Researcher: How does a small protein grip a site that mixes an exposed strand edge and a proline-rich nonpolar patch with many charged side chains, mostly basic? That is the problem posed by the bacterial SCP orthologue domain-containing protein from Corynebacterium argentoratense.

The target is: MSAHNTPSINQQVASWARGAAETPSRSLLASAVRETVAYAASLRPGKSVELRVPPFAAAQLIDGPAHKRGTPPNVVEISPKDWILCVLGEQTINDAASASLSGTRAGEVQSVLDHMAG

The starting minibinder, of 69 residues, is: SEEELDRLLFLYLFYRAAKAAEAAGTPPPEELSTISAEIDGVPYTFSYDPDYLPGYAREFEEELRRRRQ

Predicted starting complex, target first:
């Protein structure tokens, strides 16, 4: 027997991110963030960019050089609300108010987001 | 604040992974690793490069020091 979870955004979570609904349960939000972050990592796997959506998820994305010590060479940290808006295609990673991008390739997360919209 | 507590929880989960790796005494694997936790029915899932675990542990310790009054 296998469990199969395809990535989707719960409508309550999406409406909340748009400012049209109340905050979803922490469990619903966590699941939406976890599933969309995992899907993003599956589209462009690698170790060059660390995506952080505290407190629920983190992943490594995009092929290319990685450090062998210290800190990741490229980091994106973003709130759950802003991450969901980016996944929905309603803002870019560079325009997200809570996003913190570090490293010259961190903006490449947008190429992954472009494939997720729709 | 709630955002500060959420970030502290985020860093704490990495800190636990770093301390478990130190206690095991094994070299870090070259592949990505995963933290999966469930707290009060809420899932937390982190894929990470184990080479960065000491850095995450330092971030957590620094955040604790900053919260001192």
């Amino acid at each position: 027997m296998s469990a199969h979870n395809t990535p989707s955004i719960n409508q309550q979570v999406a409406s909340w991110a748009r400012g049209a609904a109340e905050t979803p349960s922490r469990s619903l939000l966590a699941s939406a963030v976890r599933e969309t972050v995992a899907y993003a990592a599956s589209l462009r796997p690698g170790k060059s960019v660390e995506l952080r959506v505290p407190p629920f998820a983190a992943a490594q994305l995009i092929d290319g050089p990685a450090h062998k010590r210290g800190t990741p060479p490229n980091v994106v940290e973003i709130s759950p609300k802003d991450w969901i808006l980016c996944v929905l295609g309603e803002q870019t990673i560079n325009d997200a108010a809570s996003a913190s991008l570090s490293g010259t390739r961190a903006g490449e997360v947008q190429s992954v987001l472009d494939h997720m919209a729709g | 604040s709630e955002e500060e507590l959420d970030r502290l929880l985020f860093l704490y989960l990495f800190y636990r992974a770093a301390k478990a790796a130190e206690a095991a005494g094994t070299p870090p694997p070259e592949e990505l690793s995963t933290i999966s936790a469930e707290i009060d029915g809420v899932p937390y899932t982190f894929s990470y490069d184990p080479d960065y675990l000491p850095g995450y542990a330092r971030e957590f310790e620094e955040e604790l020091r900053r919260r001192r009054q």

Modeller: The structures and binding effects here are model predictions, and experiments might show something different. The binder's second strand pairs with the backbone of target Phe56 and Ala58. Its first helix covers target Pro54 and Pro55, while its second reaches the target loop from His67 to Pro72. Substitutions always refer to the binder.

Researcher: The first trial is Val42Asp + Tyr48Leu. On the pairing strand, Val42 rests against target Arg26, Ser27 and Phe56, and Tyr48 grazes target Gln60.

Modeller: The modelled interaction gets much weaker, with no reliable binding pose. Placing a carboxylate against an aromatic ring may be costly, though either substitution could be responsible.

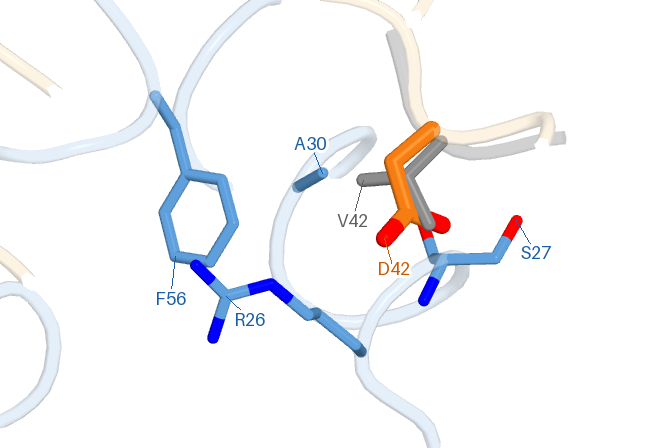
Val42Asp near target Arg26, Ser27 and Phe56, with the old side chain gray, the new one orange and target residues blue. In every panel, a dashed line is a polar contact in that particular model; the text follows the consensus of the predictions, so the two can differ.

Researcher: What about Phe46Leu + Ser47Thr, on the same strand? Phe46 covers target Pro55 through Ala58, and Ser47 makes backbone hydrogen bonds to target Ala58 and Gln60.

Modeller: A large predicted gain makes this the working design. Leu46 touches just target Ala57 and Ala58, Thr47 keeps both bonds, and binder Thr45 gains a hydrogen bond to target Arg34. A smaller side chain and strand-favoring threonine may seat the strand better.

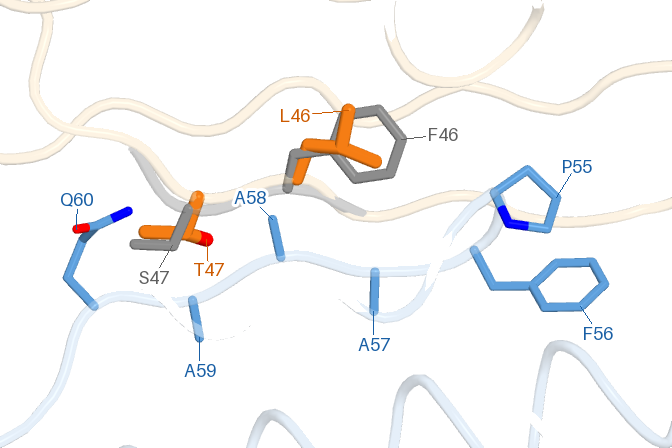
Phe46Leu + Ser47Thr beside target Pro55 through Gln60.

Researcher: In Thr45Glu + Asp49Leu, the threonine is the one bonded to target Arg34, and loop residue Asp49 forms a salt bridge with target Lys47.

Modeller: It outperforms in silico, and both substitutions carry forward. Glu45 forms a salt bridge with target Arg34 while preserving the strand pairing, and Leu49 lies against target Lys47. The new charge pair plausibly outweighs the lost one.

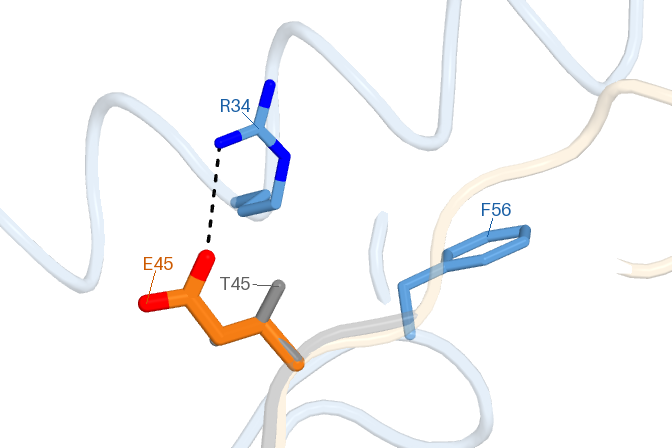
Thr45Glu with target Arg34 and Phe56.

Researcher: And Leu46Trp + Glu59Trp? Leu46 contacts target Ala58, while Glu59, in the second helix, pairs with target Arg52.

Modeller: The predicted loss is large. Trp46 still contacts that alanine, but Trp59 only skims target Arg52 and Glu77. The bulky rings apparently offer little in return for the salt bridge.

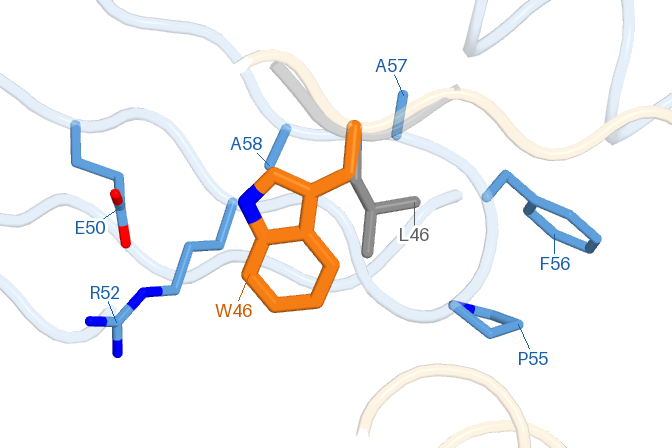
Leu46Trp near target Arg52, Pro55 and Ala58.

Researcher: Arg7Tyr + Phe10Leu changes the first helix. Arg7 pairs with target Glu77, and Phe10 nestles among target Arg52, Pro54, Pro55 and Ala58.

Modeller: This underperforms badly in silico, leaving the binder's placement uncertain. Tyrosine cannot replace the charge, and leucine probably covers the prolines less fully.

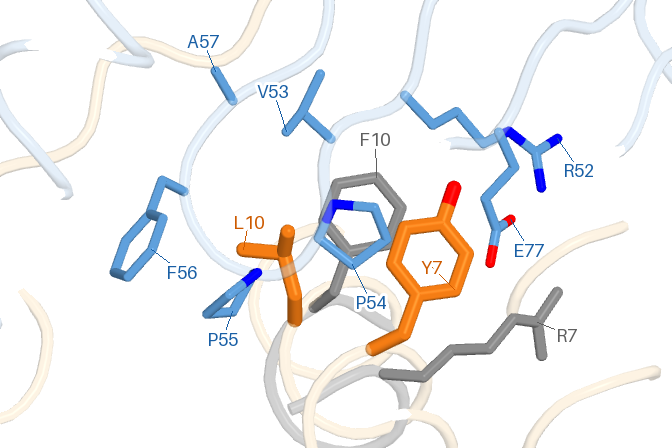
Arg7Tyr + Phe10Leu overlaid on the earlier pose, near target Arg52, Pro55 and Glu77.

Researcher: Next is Asp6Lys + Phe10Ser + Phe14Ile + Glu31Ala. Asp6 pairs with target Arg26, and Phe10 covers the prolines. Phe14 and Glu31 brush target Ala58 and Lys47, respectively.

Modeller: Predicted binding falls steeply, and no convincing complex forms. Lysine may repel the arginine, while serine would leave the nonpolar patch uncovered.

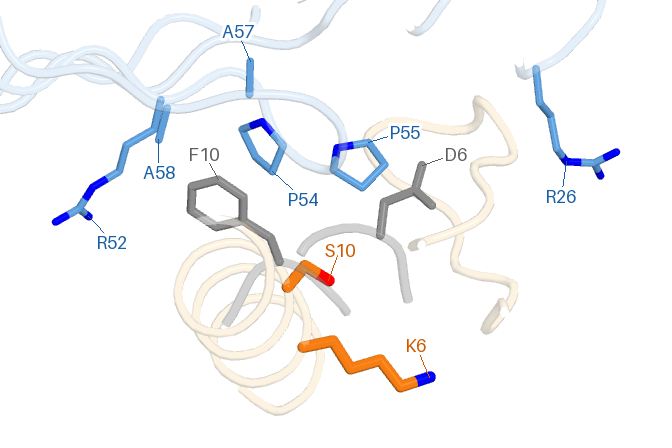
Phe10Ser + Asp6Lys with target Arg26, Pro54 and Pro55.

Researcher: How does Phe10Tyr + Tyr52Glu fare? Besides the ring on the prolines, it replaces second-helix Tyr52, which hydrogen-bonds to the target's His67 backbone and touches its Thr71 and Pro72.

Modeller: It brings a large predicted loss, without a dependable pose. A buried hydroxyl at position 10 might lack a partner, and glutamate lacks tyrosine's broad packing face.

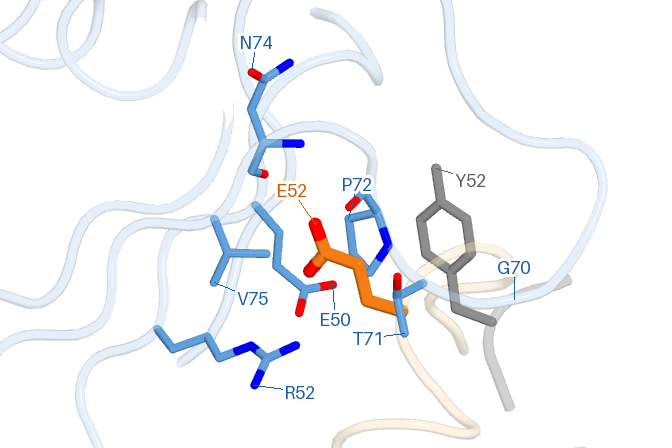
Tyr52Glu overlaid on the earlier pose, near target Glu50, Thr71 and Pro72.

Researcher: Consider Glu45Val + Leu46Met + Arg58Tyr + Glu59Arg. The glutamates pair with target Arg34 and Arg52, Leu46 meets target Ala58, and Arg58 grazes target Gly70 and Thr71.

Modeller: The modelled interaction gets far weaker, and its geometry is unresolved. Removing two salt bridges and placing arginine near target Arg52 is a likely cause.

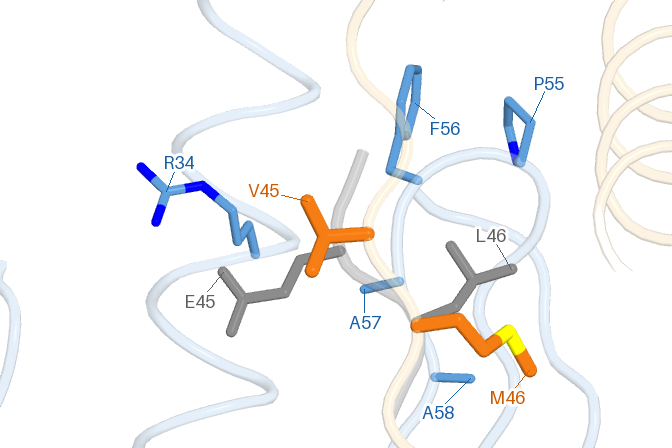
Glu45Val + Leu46Met overlaid on the earlier pose, beside target Arg34 and Ala58.

Researcher: What of Asp6Trp + Glu30Gln + Pro43Tyr + Leu49Gln? Asp6 pairs with target Arg26, strand residue Pro43 meets target Ala30 and Arg34, and loop residues Glu30 and Leu49 contact target Lys47.

Modeller: In silico it underperforms severely, with no trustworthy placement. Two large rings may crowd the target's helix, but the effects cannot be separated.

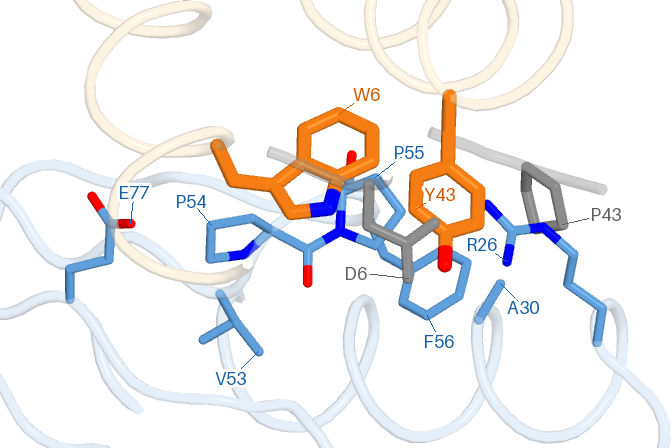
Pro43Tyr + Asp6Trp overlaid on the earlier pose, near target Arg26, Ala30 and Pro55.

Researcher: Thr47Ser + Tyr52Met restores serine where the strand bonds to target Ala58 and Gln60, and replaces the ring against the target's His67 loop.

Modeller: The result is a large predicted loss. Ser47 lacks the bond to target Gln60, and Met52 touches target His67 and Pro73 without hydrogen bonding. Tyrosine's combination of ring and hydroxyl may matter, as may threonine's strand preference.

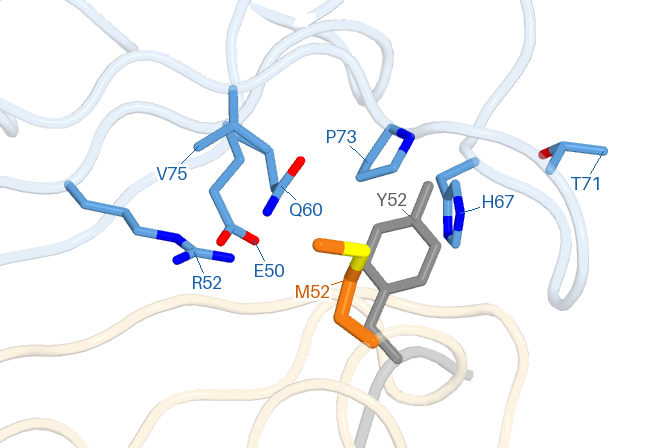
Tyr52Met with target His67, Thr71 and Pro73.

Researcher: Then comes Arg7Asn + Tyr56Arg. Arg7 pairs with target Glu77, and Tyr56, on the second helix, hydrogen-bonds to target Glu50.

Modeller: The modelled interaction weakens sharply. Asn7 makes no lasting contact. Arg56 gains a salt bridge to target Glu50 but sits near target Arg52, so repulsion may offset that attraction.

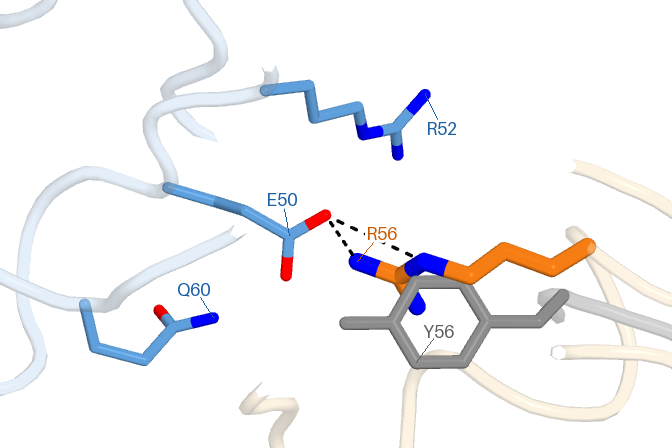
Tyr56Arg beside target Glu50, Arg52 and Gln60.

Researcher: What happens with Asp6Pro + Leu9Ile + Asp51His + Glu59Trp? Asp6 and Glu59 pair with target Arg26 and Arg52, Leu9 touches target Pro55, and Asp51 touches target Lys68.

Modeller: It underperforms heavily in silico. His51 gains a hydrogen bond to the target's His67 backbone, and the other three retain packing contacts, but both salt bridges disappear. That probably dominates, and proline may also strain the first helix.

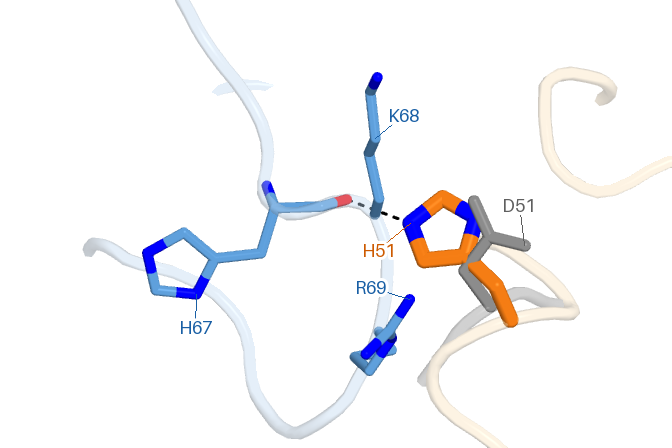
Asp51His with target His67, Lys68 and Arg69.

Researcher: And Phe14Leu + Lys19Arg + Glu30Asp + Asp51Ser? Phe14 skims target Ala58, Lys19 has no stable target partner, Glu30 makes a backbone hydrogen bond to target Lys47, and Asp51 meets target Lys68.

Modeller: Predicted binding is essentially unchanged, so the working design stays. Asp30 keeps the bond, Ser51 adds one to the target's His67 backbone, and Leu14 and Arg19 make no steady contact. These peripheral positions seem to tolerate such changes.

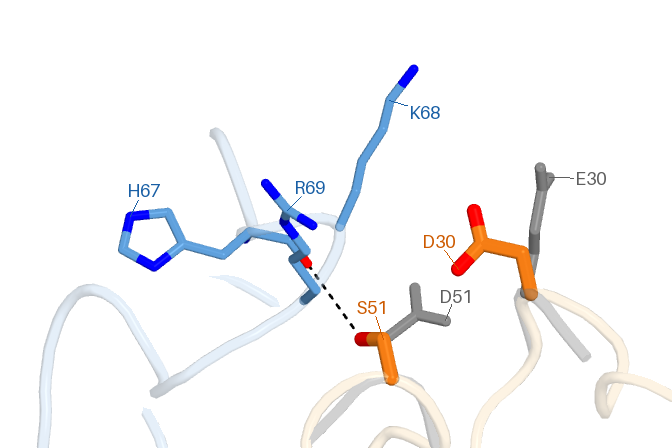
Asp51Ser + Glu30Asp, shown with target His67, Lys68 and Arg69.

Researcher: Take Ala23Glu + Glu45Thr + Asp51Glu + Tyr52Gln. Ala23 has no regular target contact, Glu45 pairs with target Arg34, and the other two meet the target's His67 loop.

Modeller: There is a predicted loss. Thr45 hydrogen-bonds to the arginine, Glu51 hardly reaches the loop, and Gln52 bonds to target Gln60, which loses its bond with binder Thr47. Giving up a salt bridge and loop packing could explain it.

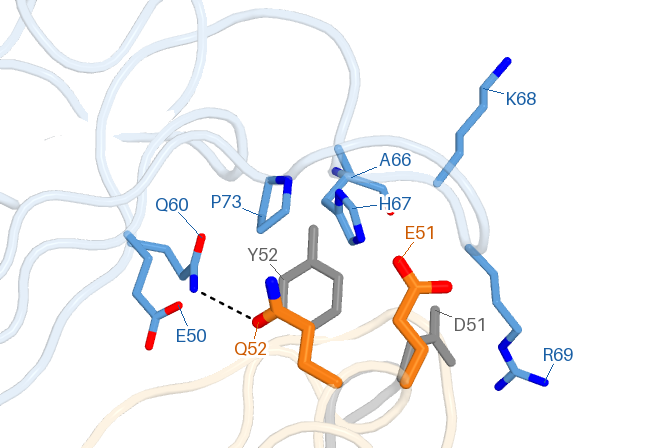
Tyr52Gln + Asp51Glu near target Gln60, His67 and Arg69.

Researcher: How about Glu30Gln + Glu45Asp + Tyr48Glu + Asp51Glu? In order, the old residues contact target Lys47, Arg34, Gln60 (faintly) and Lys68.

Modeller: The modelled interaction gets much weaker, with no settled pose. Aspartate may be too short for the arginine, or Tyr48 may support the binder's own fold. Extra negative charge is evidently no guarantee at this basic site.

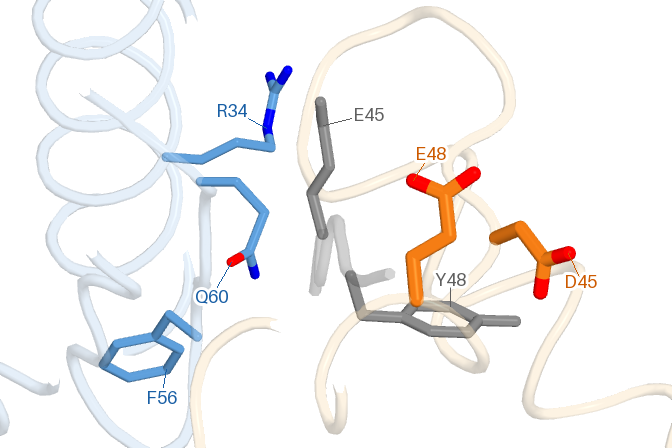
Glu45Asp + Tyr48Glu overlaid on the earlier pose, beside target Arg34, Phe56 and Gln60.

Researcher: Arg7Trp + Phe10Tyr again replaces the partner of target Glu77 and the ring over the target's prolines.

Modeller: A large predicted loss follows, and the complex is poorly defined. Both trials containing Phe10Tyr lose heavily, but neither isolates it, and here the missing charge could suffice.

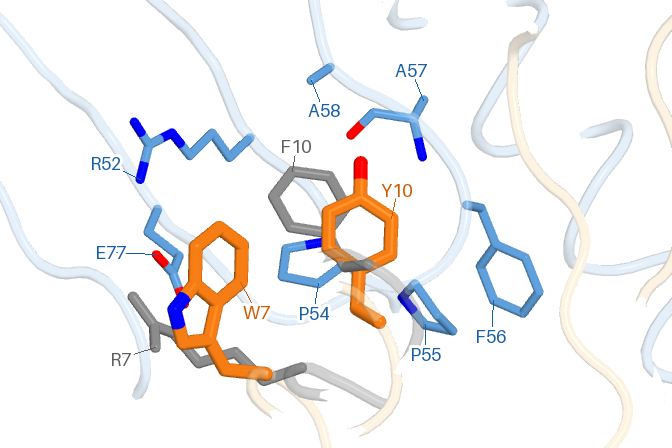
Phe10Tyr + Arg7Trp with target Pro54, Pro55 and Glu77.

Researcher: What does Leu9Glu + Phe14Leu + Asp51Ser + Arg67Phe do? Leu9 rests on target Pro55, Phe14 grazes target Ala58, Asp51 meets target Lys68, and Arg67 has no steady target partner.

Modeller: The modelled interaction gets stronger, and all four enter the working design. Glu9 keeps the proline contact and takes over the salt bridge to target Arg26 from binder Asp6. Ser51 bonds to the target's Lys68 backbone, while Leu14 and Phe67 make no lasting contact. Phe14Leu and Asp51Ser also appear in the neutral trial, so Glu9 is a plausible contributor, though unproven.

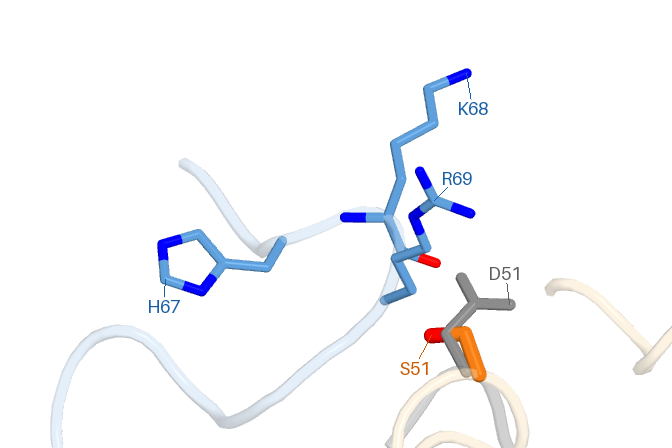
Asp51Ser beside target His67, Lys68 and Arg69.

Researcher: Next is Glu3Gln + Val42Arg + Leu46Met + Tyr56Trp. Glu3 brushes target Ser98, Val42 meets target Arg26 and Phe56, Leu46 covers target Ala57 and Ala58, and Tyr56 bonds to target Glu50.

Modeller: It greatly underperforms the new working design in silico, with no credible pose. Arg42 may repel target Arg26, and tryptophan lacks tyrosine's hydroxyl.

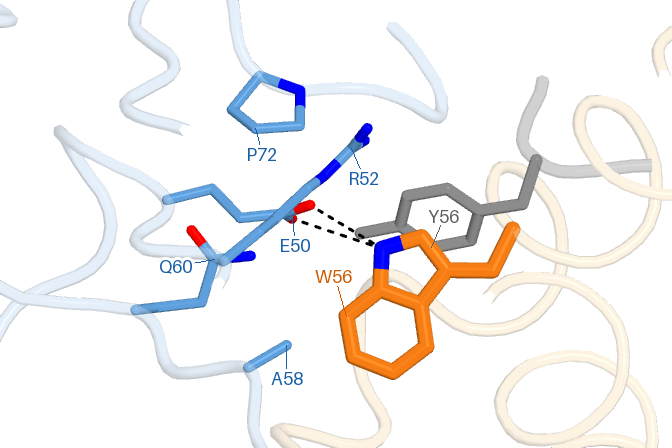
Tyr56Trp near target Glu50, Arg52 and Gln60.

Researcher: And Tyr44Gln + Glu45Gln, on the strand? Tyr44 hydrogen-bonds to target Arg26 and lies against target Pro55 and Phe56, while Glu45 pairs with target Arg34.

Modeller: The predicted loss is large. Gln44 retains only target Phe56, and Gln45 keeps its backbone bonds and packing without the salt bridge. Strand pairing seems to need help from the side chains.

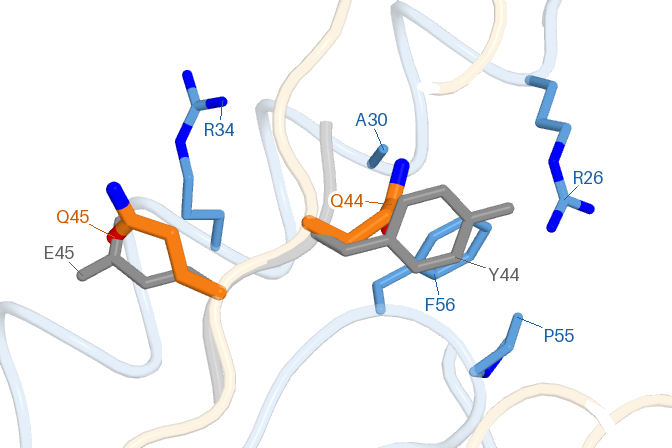
Glu45Gln + Tyr44Gln with target Arg26, Arg34 and Phe56.

Researcher: Which design comes out best overall?

Modeller: The one carrying Leu9Glu + Phe14Leu + Thr45Glu + Phe46Leu + Ser47Thr + Asp49Leu + Asp51Ser + Arg67Phe. It far outperforms the starting design in silico, with a confidently predicted interface.

Its sequence is: SEEELDRLEFLYLLYRAAKAAEAAGTPPPEELSTISAEIDGVPYELTYLPSYLPGYAREFEEELRRFRQ

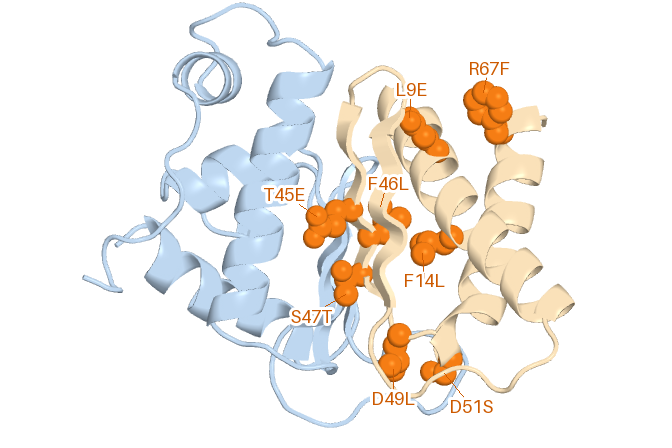
The final complex, with the target pale blue, the binder pale orange and side chains that differ from the start as orange spheres.

Researcher: So what does this target want from a binder?

Modeller: The predictions favor a strand paired with target Phe56 and Ala58, with compact nonpolar side chains at binder positions 42 and 46, tyrosine at 44 and threonine at 47. Around it, they favor binder Phe10 over the prolines, Tyr52 against the target's His67 loop and Tyr56 bonded to target Glu50. Charges do best with specific partners: binder glutamates at 9, 45 and 59 facing target Arg26, Arg34 and Arg52, and binder Arg7 facing target Glu77.

Because substitutions come in groups, these preferences are inferences. They argue against charging binder position 42, enlarging 46, replacing those aromatic residues or Tyr48, adding positive charge beside the target's arginines, and trading salt bridges for bulky rings.